# Substitutions in a nanobody against a Streptomyces monooxygenase

The target is an antibiotic biosynthesis monooxygenase from an unclassified Streptomyces, or possibly one domain of it. Its site combines a helical surface with a neighbouring strand.

Target sequence: MPVTVVARWVAGEGHGDTIEKLLADITERSLAEPGCLAYSGYRAAGSDLEFVLIEEYADAGALERHQASDHYRDLVLGEVVPLLAERHVGRYTALRAA

Starting nanobody: QVKLEESGGGLVQAGGSLRLSCAASGSDFSISDTGWFRQAPGKEREFVADIDWDEGIKYYADSVKGRFTIYRDNYKNTVYLQMNSLKPEDTAVYYCNALPDSNNKFYWGQGTQVTVSS

Folding the sequences together gives this model.
């Protein structure tokens, strides 16, 4: 039962490039997790401060292990979140194609 | 119209304790994921502690490990930060950043001042 996470980050003024660099490191480390099936970050075409993340985990346990990982705690909570003006996170179940 | 309110800040001498609270008000929201952050004058906001709703996994910044404890009271729908053995370098405005169940959006509180005198 895969879990899809869609996150939207809006950087505080002047922090967009820093968040992009952090997201690259977070992406690499997240993709190394056995249960992380996909992890993709996007920077908005119309705003240099807005990012969207699309993540997929094998199951709820894999998402929990991601949130307990060193890179989540050190990079997401420790470095990214303090620089964010807005943070949105939603959990979804994929709809199967007919 | 979810509002997060921090409380419990104040002036305390070094070695003392304070307990901060973060609660949602307004609609029938409960708080799921909650982090505490702090900002000293002239410094960037920094991470302090986090508690995850699903498993209650707790994570702390190295500078507060062993001195601060984050925990949740599900009856009161409130997240607490117990701060013990306070040091002058803990002086800051403390903010909670929390996710109510219904919006997928994290909210920042207004902040509560903690001042630790030597």

Numbering is sequential along each chain, not by an antibody scheme. Initially, the nanobody's framework and CDR2 cover the target's helical surface, including L77, V81 and P82, while CDR3 follows the strand around R87. All structures and changes in binding here are computed, not measured. Each candidate is compared with the incumbent, the best design so far.

## F106S

What happens with serine at this CDR3 position? F106S is predicted to bind far worse. F106 lies against target R87 and V89 and forms a backbone hydrogen bond with R87. With serine, no reliable pose emerges, suggesting that the ring supports this pairing.

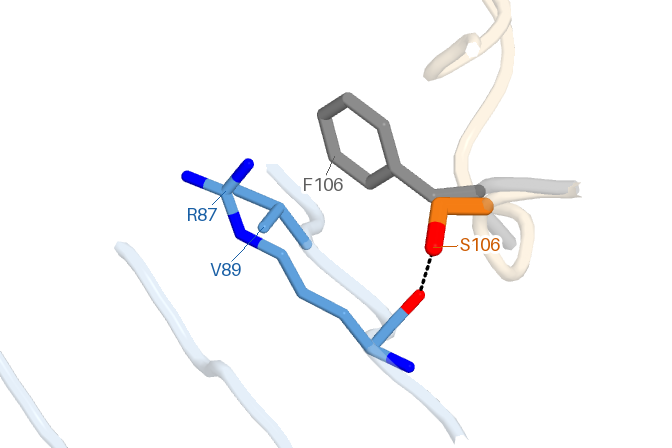
F106S near target R87 and V89, with the old side chain gray, the new one orange and target residues blue. In every panel, a dashed line is a polar contact in that particular model; only those that persist from model to model count as bonds in the text.

## F106V

And with valine? F106V is predicted to be severely damaging. Again the pose is uncertain, so a small hydrophobic group apparently cannot replace the ring.

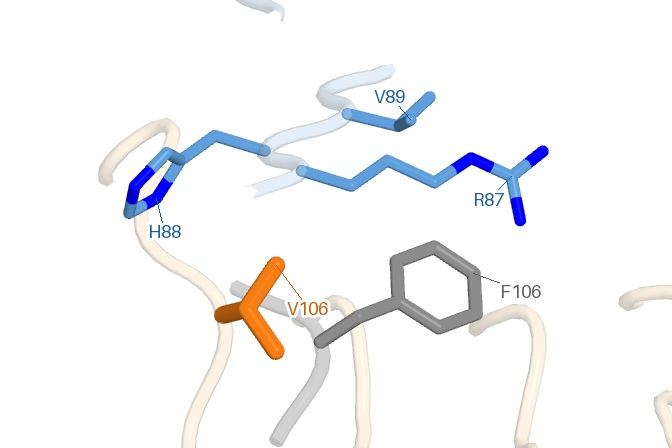
F106V near target R87, H88 and V89.

## D33E

What does a longer acid do in CDR1? D33E is predicted to be tolerated, without improving on the incumbent. Aspartate only grazes target R91, whereas glutamate hydrogen-bonds to Y72 and forms a salt bridge with R87. Possibly offsetting this, nanobody D52 approaches the like-charged target E64.

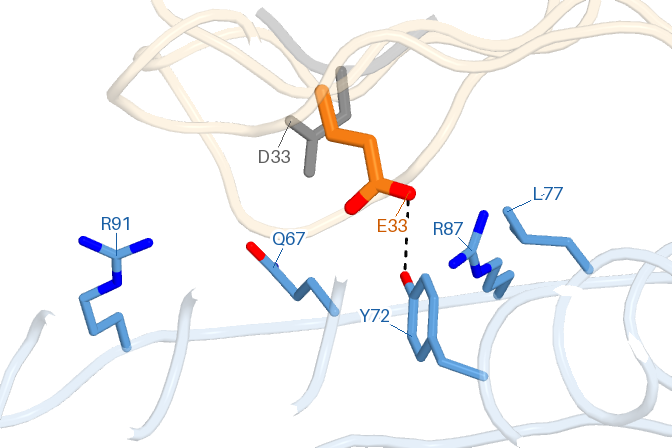
D33E among target Q67, Y72, R87 and R91.

## E55I and N104Q

How do these CDR2 and CDR3 substitutions fare together? The candidate is predicted to bind worse. I55 still touches target E64 and removes a repulsion. But Q104 bonds to H88, giving up the backbone pairing N104 had with V89, and nanobody F106 also leaves V89. Disturbed strand pairing may outweigh the electrostatic relief.

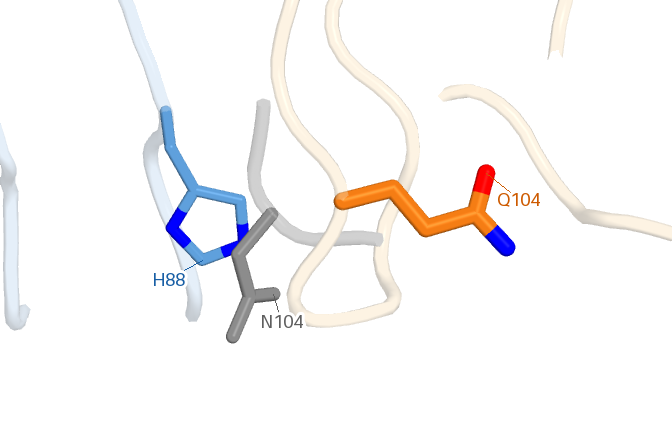
N104Q near target H88, with the old binder laid onto the new pose.

## Y59K and F106T

What follows from replacing two aromatics? The pair is predicted to be damaging, with no dependable pose. The rings that met target R73 (Y59, in CDR2) and R87 and V89 (F106) are both gone, so their effects cannot be separated.

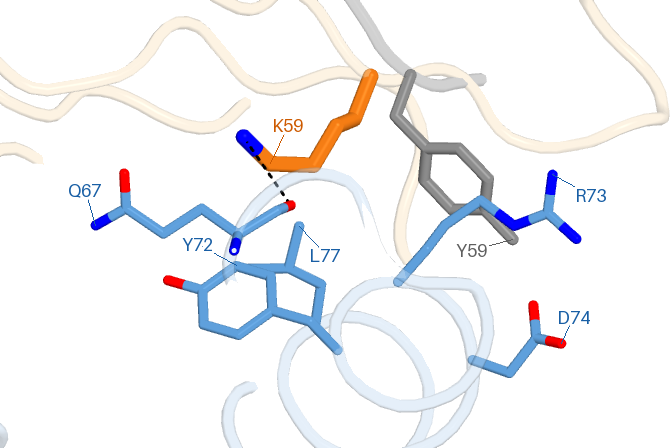
Y59K near target Q67, Y72, R73 and L77.

## D50E, I57R, P100I and N104Q

What about two substitutions each in CDR2 and CDR3? This candidate is predicted to bind better and becomes the incumbent. I57 merely brushes target A68, but R57 forms a salt bridge with E64, a good match for the acid-rich CDR2's surroundings. Q104 keeps the backbone bond to target V89 and adds a hydrogen bond to Y92. Position 50 still meets target L77, and position 100 stays out of steady contact. No single substitution can claim the gain.

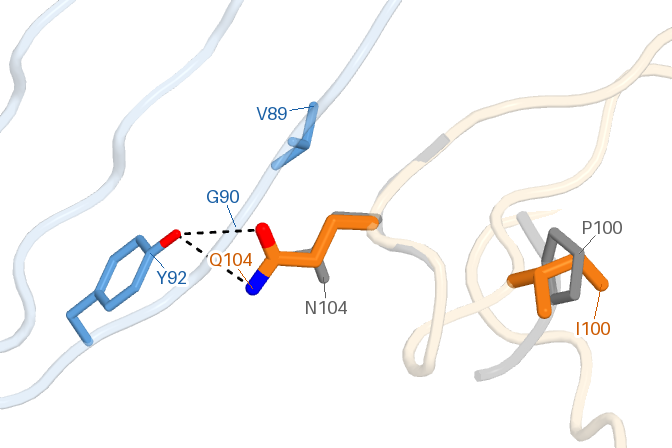
N104Q and P100I, with target V89, G90 and Y92.

## D54W, R57H, K105R and F106R

How does the new incumbent take these four? Binding is predicted to be far worse. The pose shifts, and W54 finds no lasting partner. H57 hydrogen-bonds to target E64 in place of the salt bridge. R105 gains a salt bridge with target E86, but R106 sits beside the positive R87, and Q104 loses its backbone bond to V89. The repulsion and lost ring plausibly contribute.

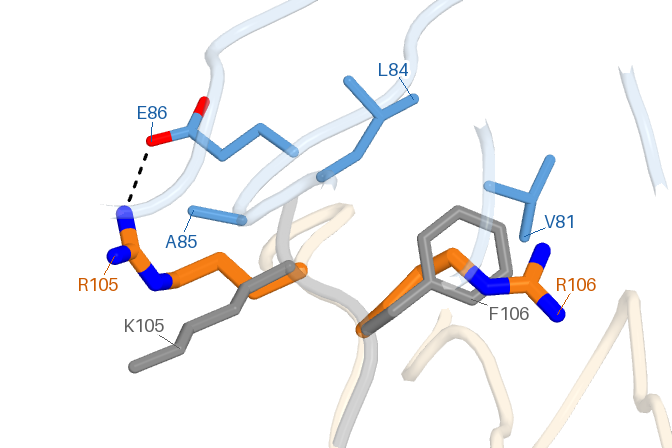
F106R and K105R near target V81, L84, A85 and E86, with the old binder laid onto the new pose.

## E50D and W53S

What if CDR2 regains its aspartate and loses a tryptophan? The result is predicted to be strongly advantageous, and both substitutions are kept. Position 50 touches target L77 as before, and neither residue at 53 makes steady contact. Nanobody L99 now meets target V89, and W108 bonds to the backbone of L84, while D33 loses its bonds to Q67 and R91. These exchanges do not readily explain so large a gain.

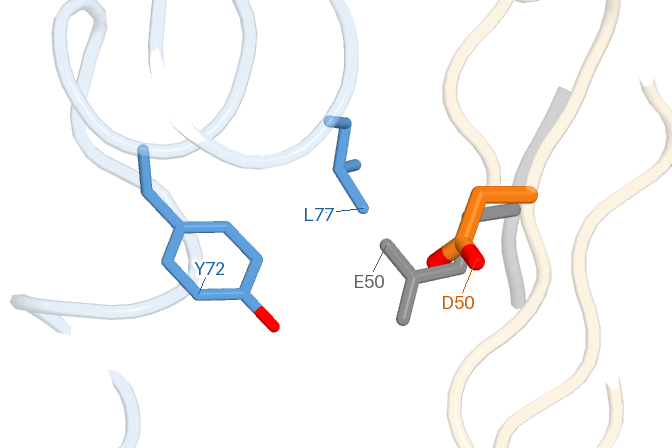
E50D near target Y72 and L77.

## R57L and F106W

How do leucine in CDR2 and a larger ring in CDR3 compare? They are predicted to bind far worse. L57 retains contact with target A68 but cannot make arginine's hydrogen bond to the E64 backbone. W106 holds target R87 yet loses V89, and Q104 loses Y92. Both loops give something up, so either may be responsible.

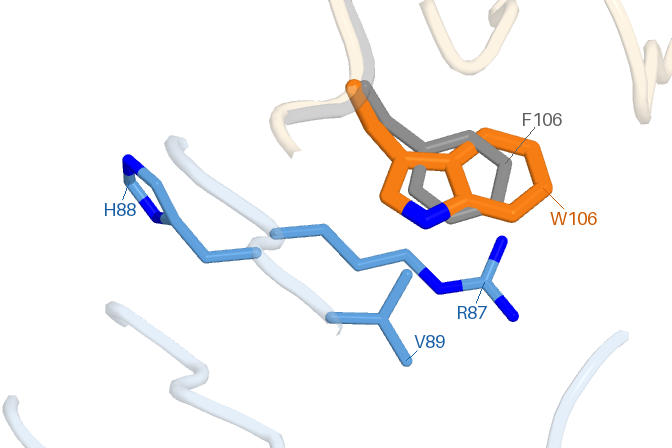
F106W near target R87, H88 and V89.

## D50E and F106M

What about glutamate at 50 with methionine at 106? The prediction is far worse binding. E50 still meets target L77. M106 keeps R87 but loses V89, and Q104 parts from G90 and Y92. A flexible chain may brace CDR3 poorly, though E50, which reverses part of the last gain, could share the blame.

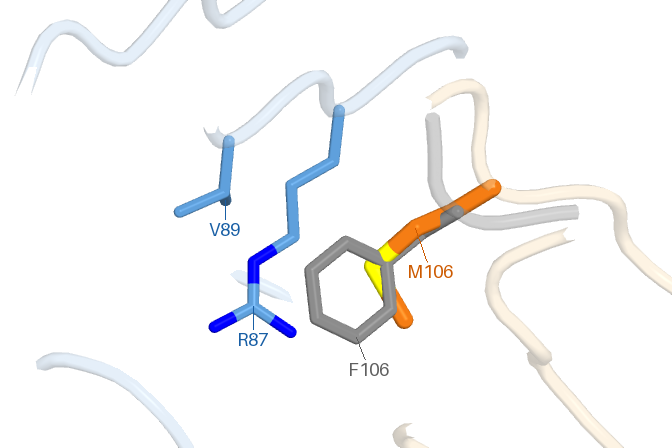
F106M near target R87 and V89.

## N97W and L99F

What do two more aromatics do in CDR3? They are predicted to be heavily damaging. N97 skims target V81 and R87, and L99 rests on V89. The candidate has no trustworthy pose, perhaps because the rings crowd this region.

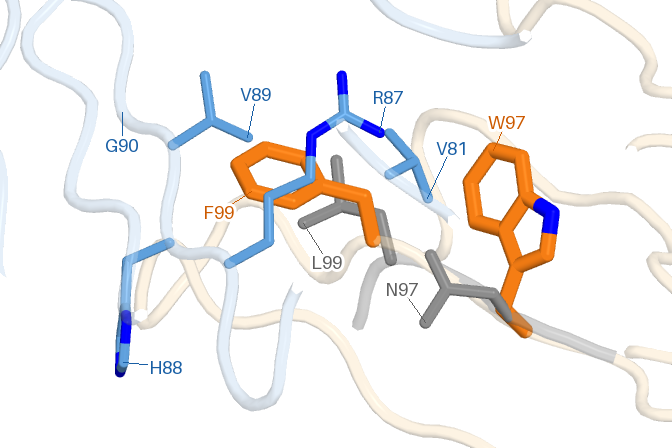
N97W and L99F near target V81, R87 and V89, with the variant laid onto the earlier pose.

## F29S

What comes of shrinking a CDR1 side chain? F29S is predicted to bind better and becomes the incumbent. Neither residue steadily touches the target, so the effect is presumably indirect. The pose shifts: nanobody F37 moves from target V81 to G78, F47 gains R73, and Y59 gains Y72. CDR3 slides along the target strand, so that Q104 pairs its backbone with R87 and F106 with A85.

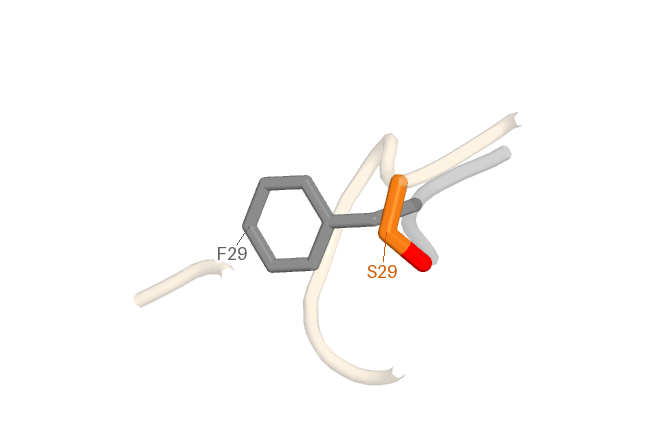
F29S, with the old binder laid onto the new pose and no target residue close enough to draw.

## D28T, K58T, N103T and Q104N

How do polar exchanges across all three loops fare? They are predicted to be tolerated, and the incumbent stays. Positions 28, 58 and 103 have no steady target contact before or after. N104 reproduces glutamine's backbone bond to target R87 and its contact with H88, which may explain why little changes.

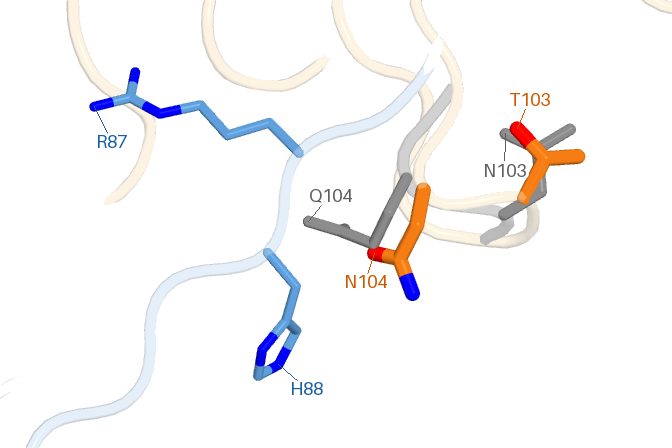
Q104N and N103T, with target R87 and H88.

## Y59F and N97R

What happens when CDR2 loses a hydroxyl and CDR3 gains a charge? The candidate is predicted to bind far worse, and its pose is unresolved. Y59 lies against target Y72, R73 and L77 and hydrogen-bonds to the Q67 backbone, which phenylalanine's side chain cannot do. Arginine may also fit badly where N97 grazes target V81 and P82.

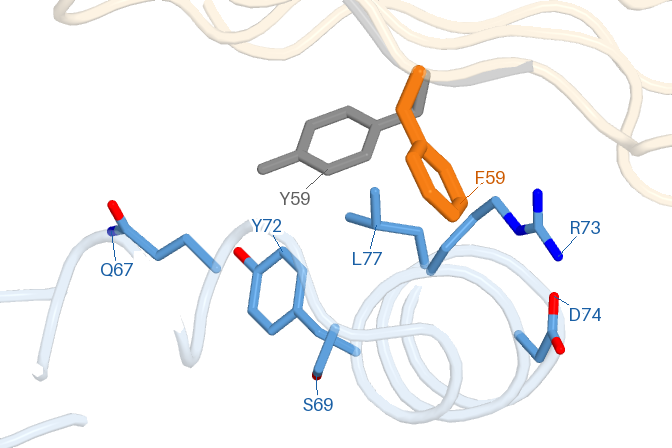
Y59F near target Q67, Y72, R73 and L77, with the variant laid onto the earlier pose.

## D50W, R57N, Q104Y and F106L

Where does this set leave us? It is predicted to be damaging. W50 extends contact from target L77 to V81, and Y104 preserves glutamine's contacts. However, N57 forfeits the salt bridge with target E64. L106 keeps the backbone bond to A85 but no longer lies against E86 and R87. Those losses may outweigh the added hydrophobic contact.

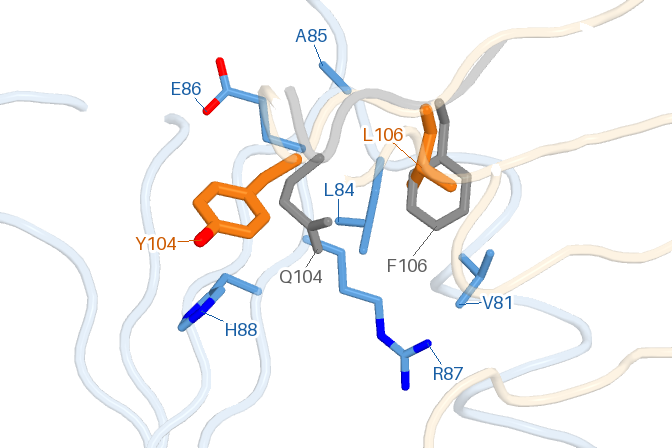
F106L and Q104Y along target V81 and L84 to H88.

## D33L and R57K

What about leucine in CDR1 and lysine in CDR2? Far worse binding is predicted. Position 33 is marginal either way, brushing target R87 before and Q67 after. K57 keeps the positive charge but hardly reaches target E64. The pose shifts, and nanobody F47 loses target R73 and G78. Arginine's reach may matter, although D33L is not ruled out.

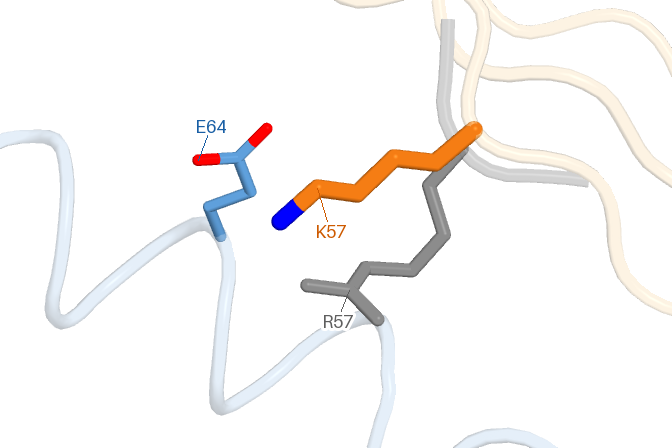
R57K near target E64, with the old binder laid onto the new pose.

## What this target wants

The best design carries F29S, W53S, I57R, P100I and N104Q. It is predicted to bind far better than the start, with a confidently modelled interface.

Final nanobody: QVKLEESGGGLVQAGGSLRLSCAASGSDSSISDTGWFRQAPGKEREFVADIDSDEGRKYYADSVKGRFTIYRDNYKNTVYLQMNSLKPEDTAVYYCNALIDSNQKFYWGQGTQVTVSS

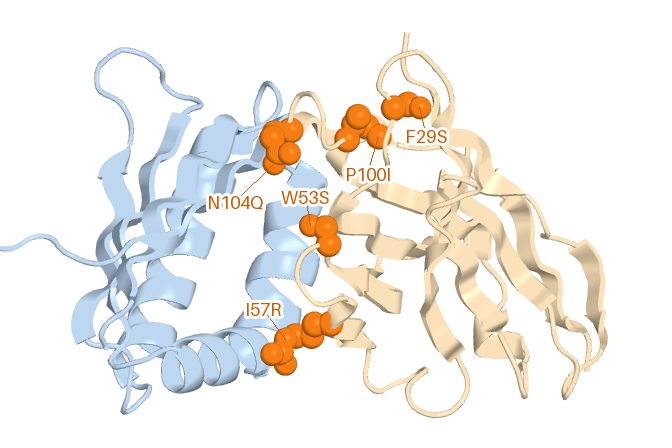
The final complex, target pale blue and binder pale orange, with side chains that differ from the start as orange spheres.

Along the target's strand, the predictions favor backbone pairing through nanobody positions 104 and 106. Position 104 accepts glutamine or asparagine in the final pose, while 106 favors phenylalanine, which spans target V81 and L84 to R87. Every candidate replacing it fares worse, though only serine and valine are tested alone.

On the helices, they favor the aromatic nanobody residues F37, F47 and Y59 over target Y72, R73, L77, G78 and P82. Complementary charges flank this patch: nanobody R57 meets target E64, D54 meets R91, and D62 meets R73. Serine is favored at 29 and, less certainly, serine at 53 with aspartate at 50.

Avoid small side chains at 106. On the evidence of combined substitutions, also avoid bulk at 97 and 99 and replacing R57 or Y59.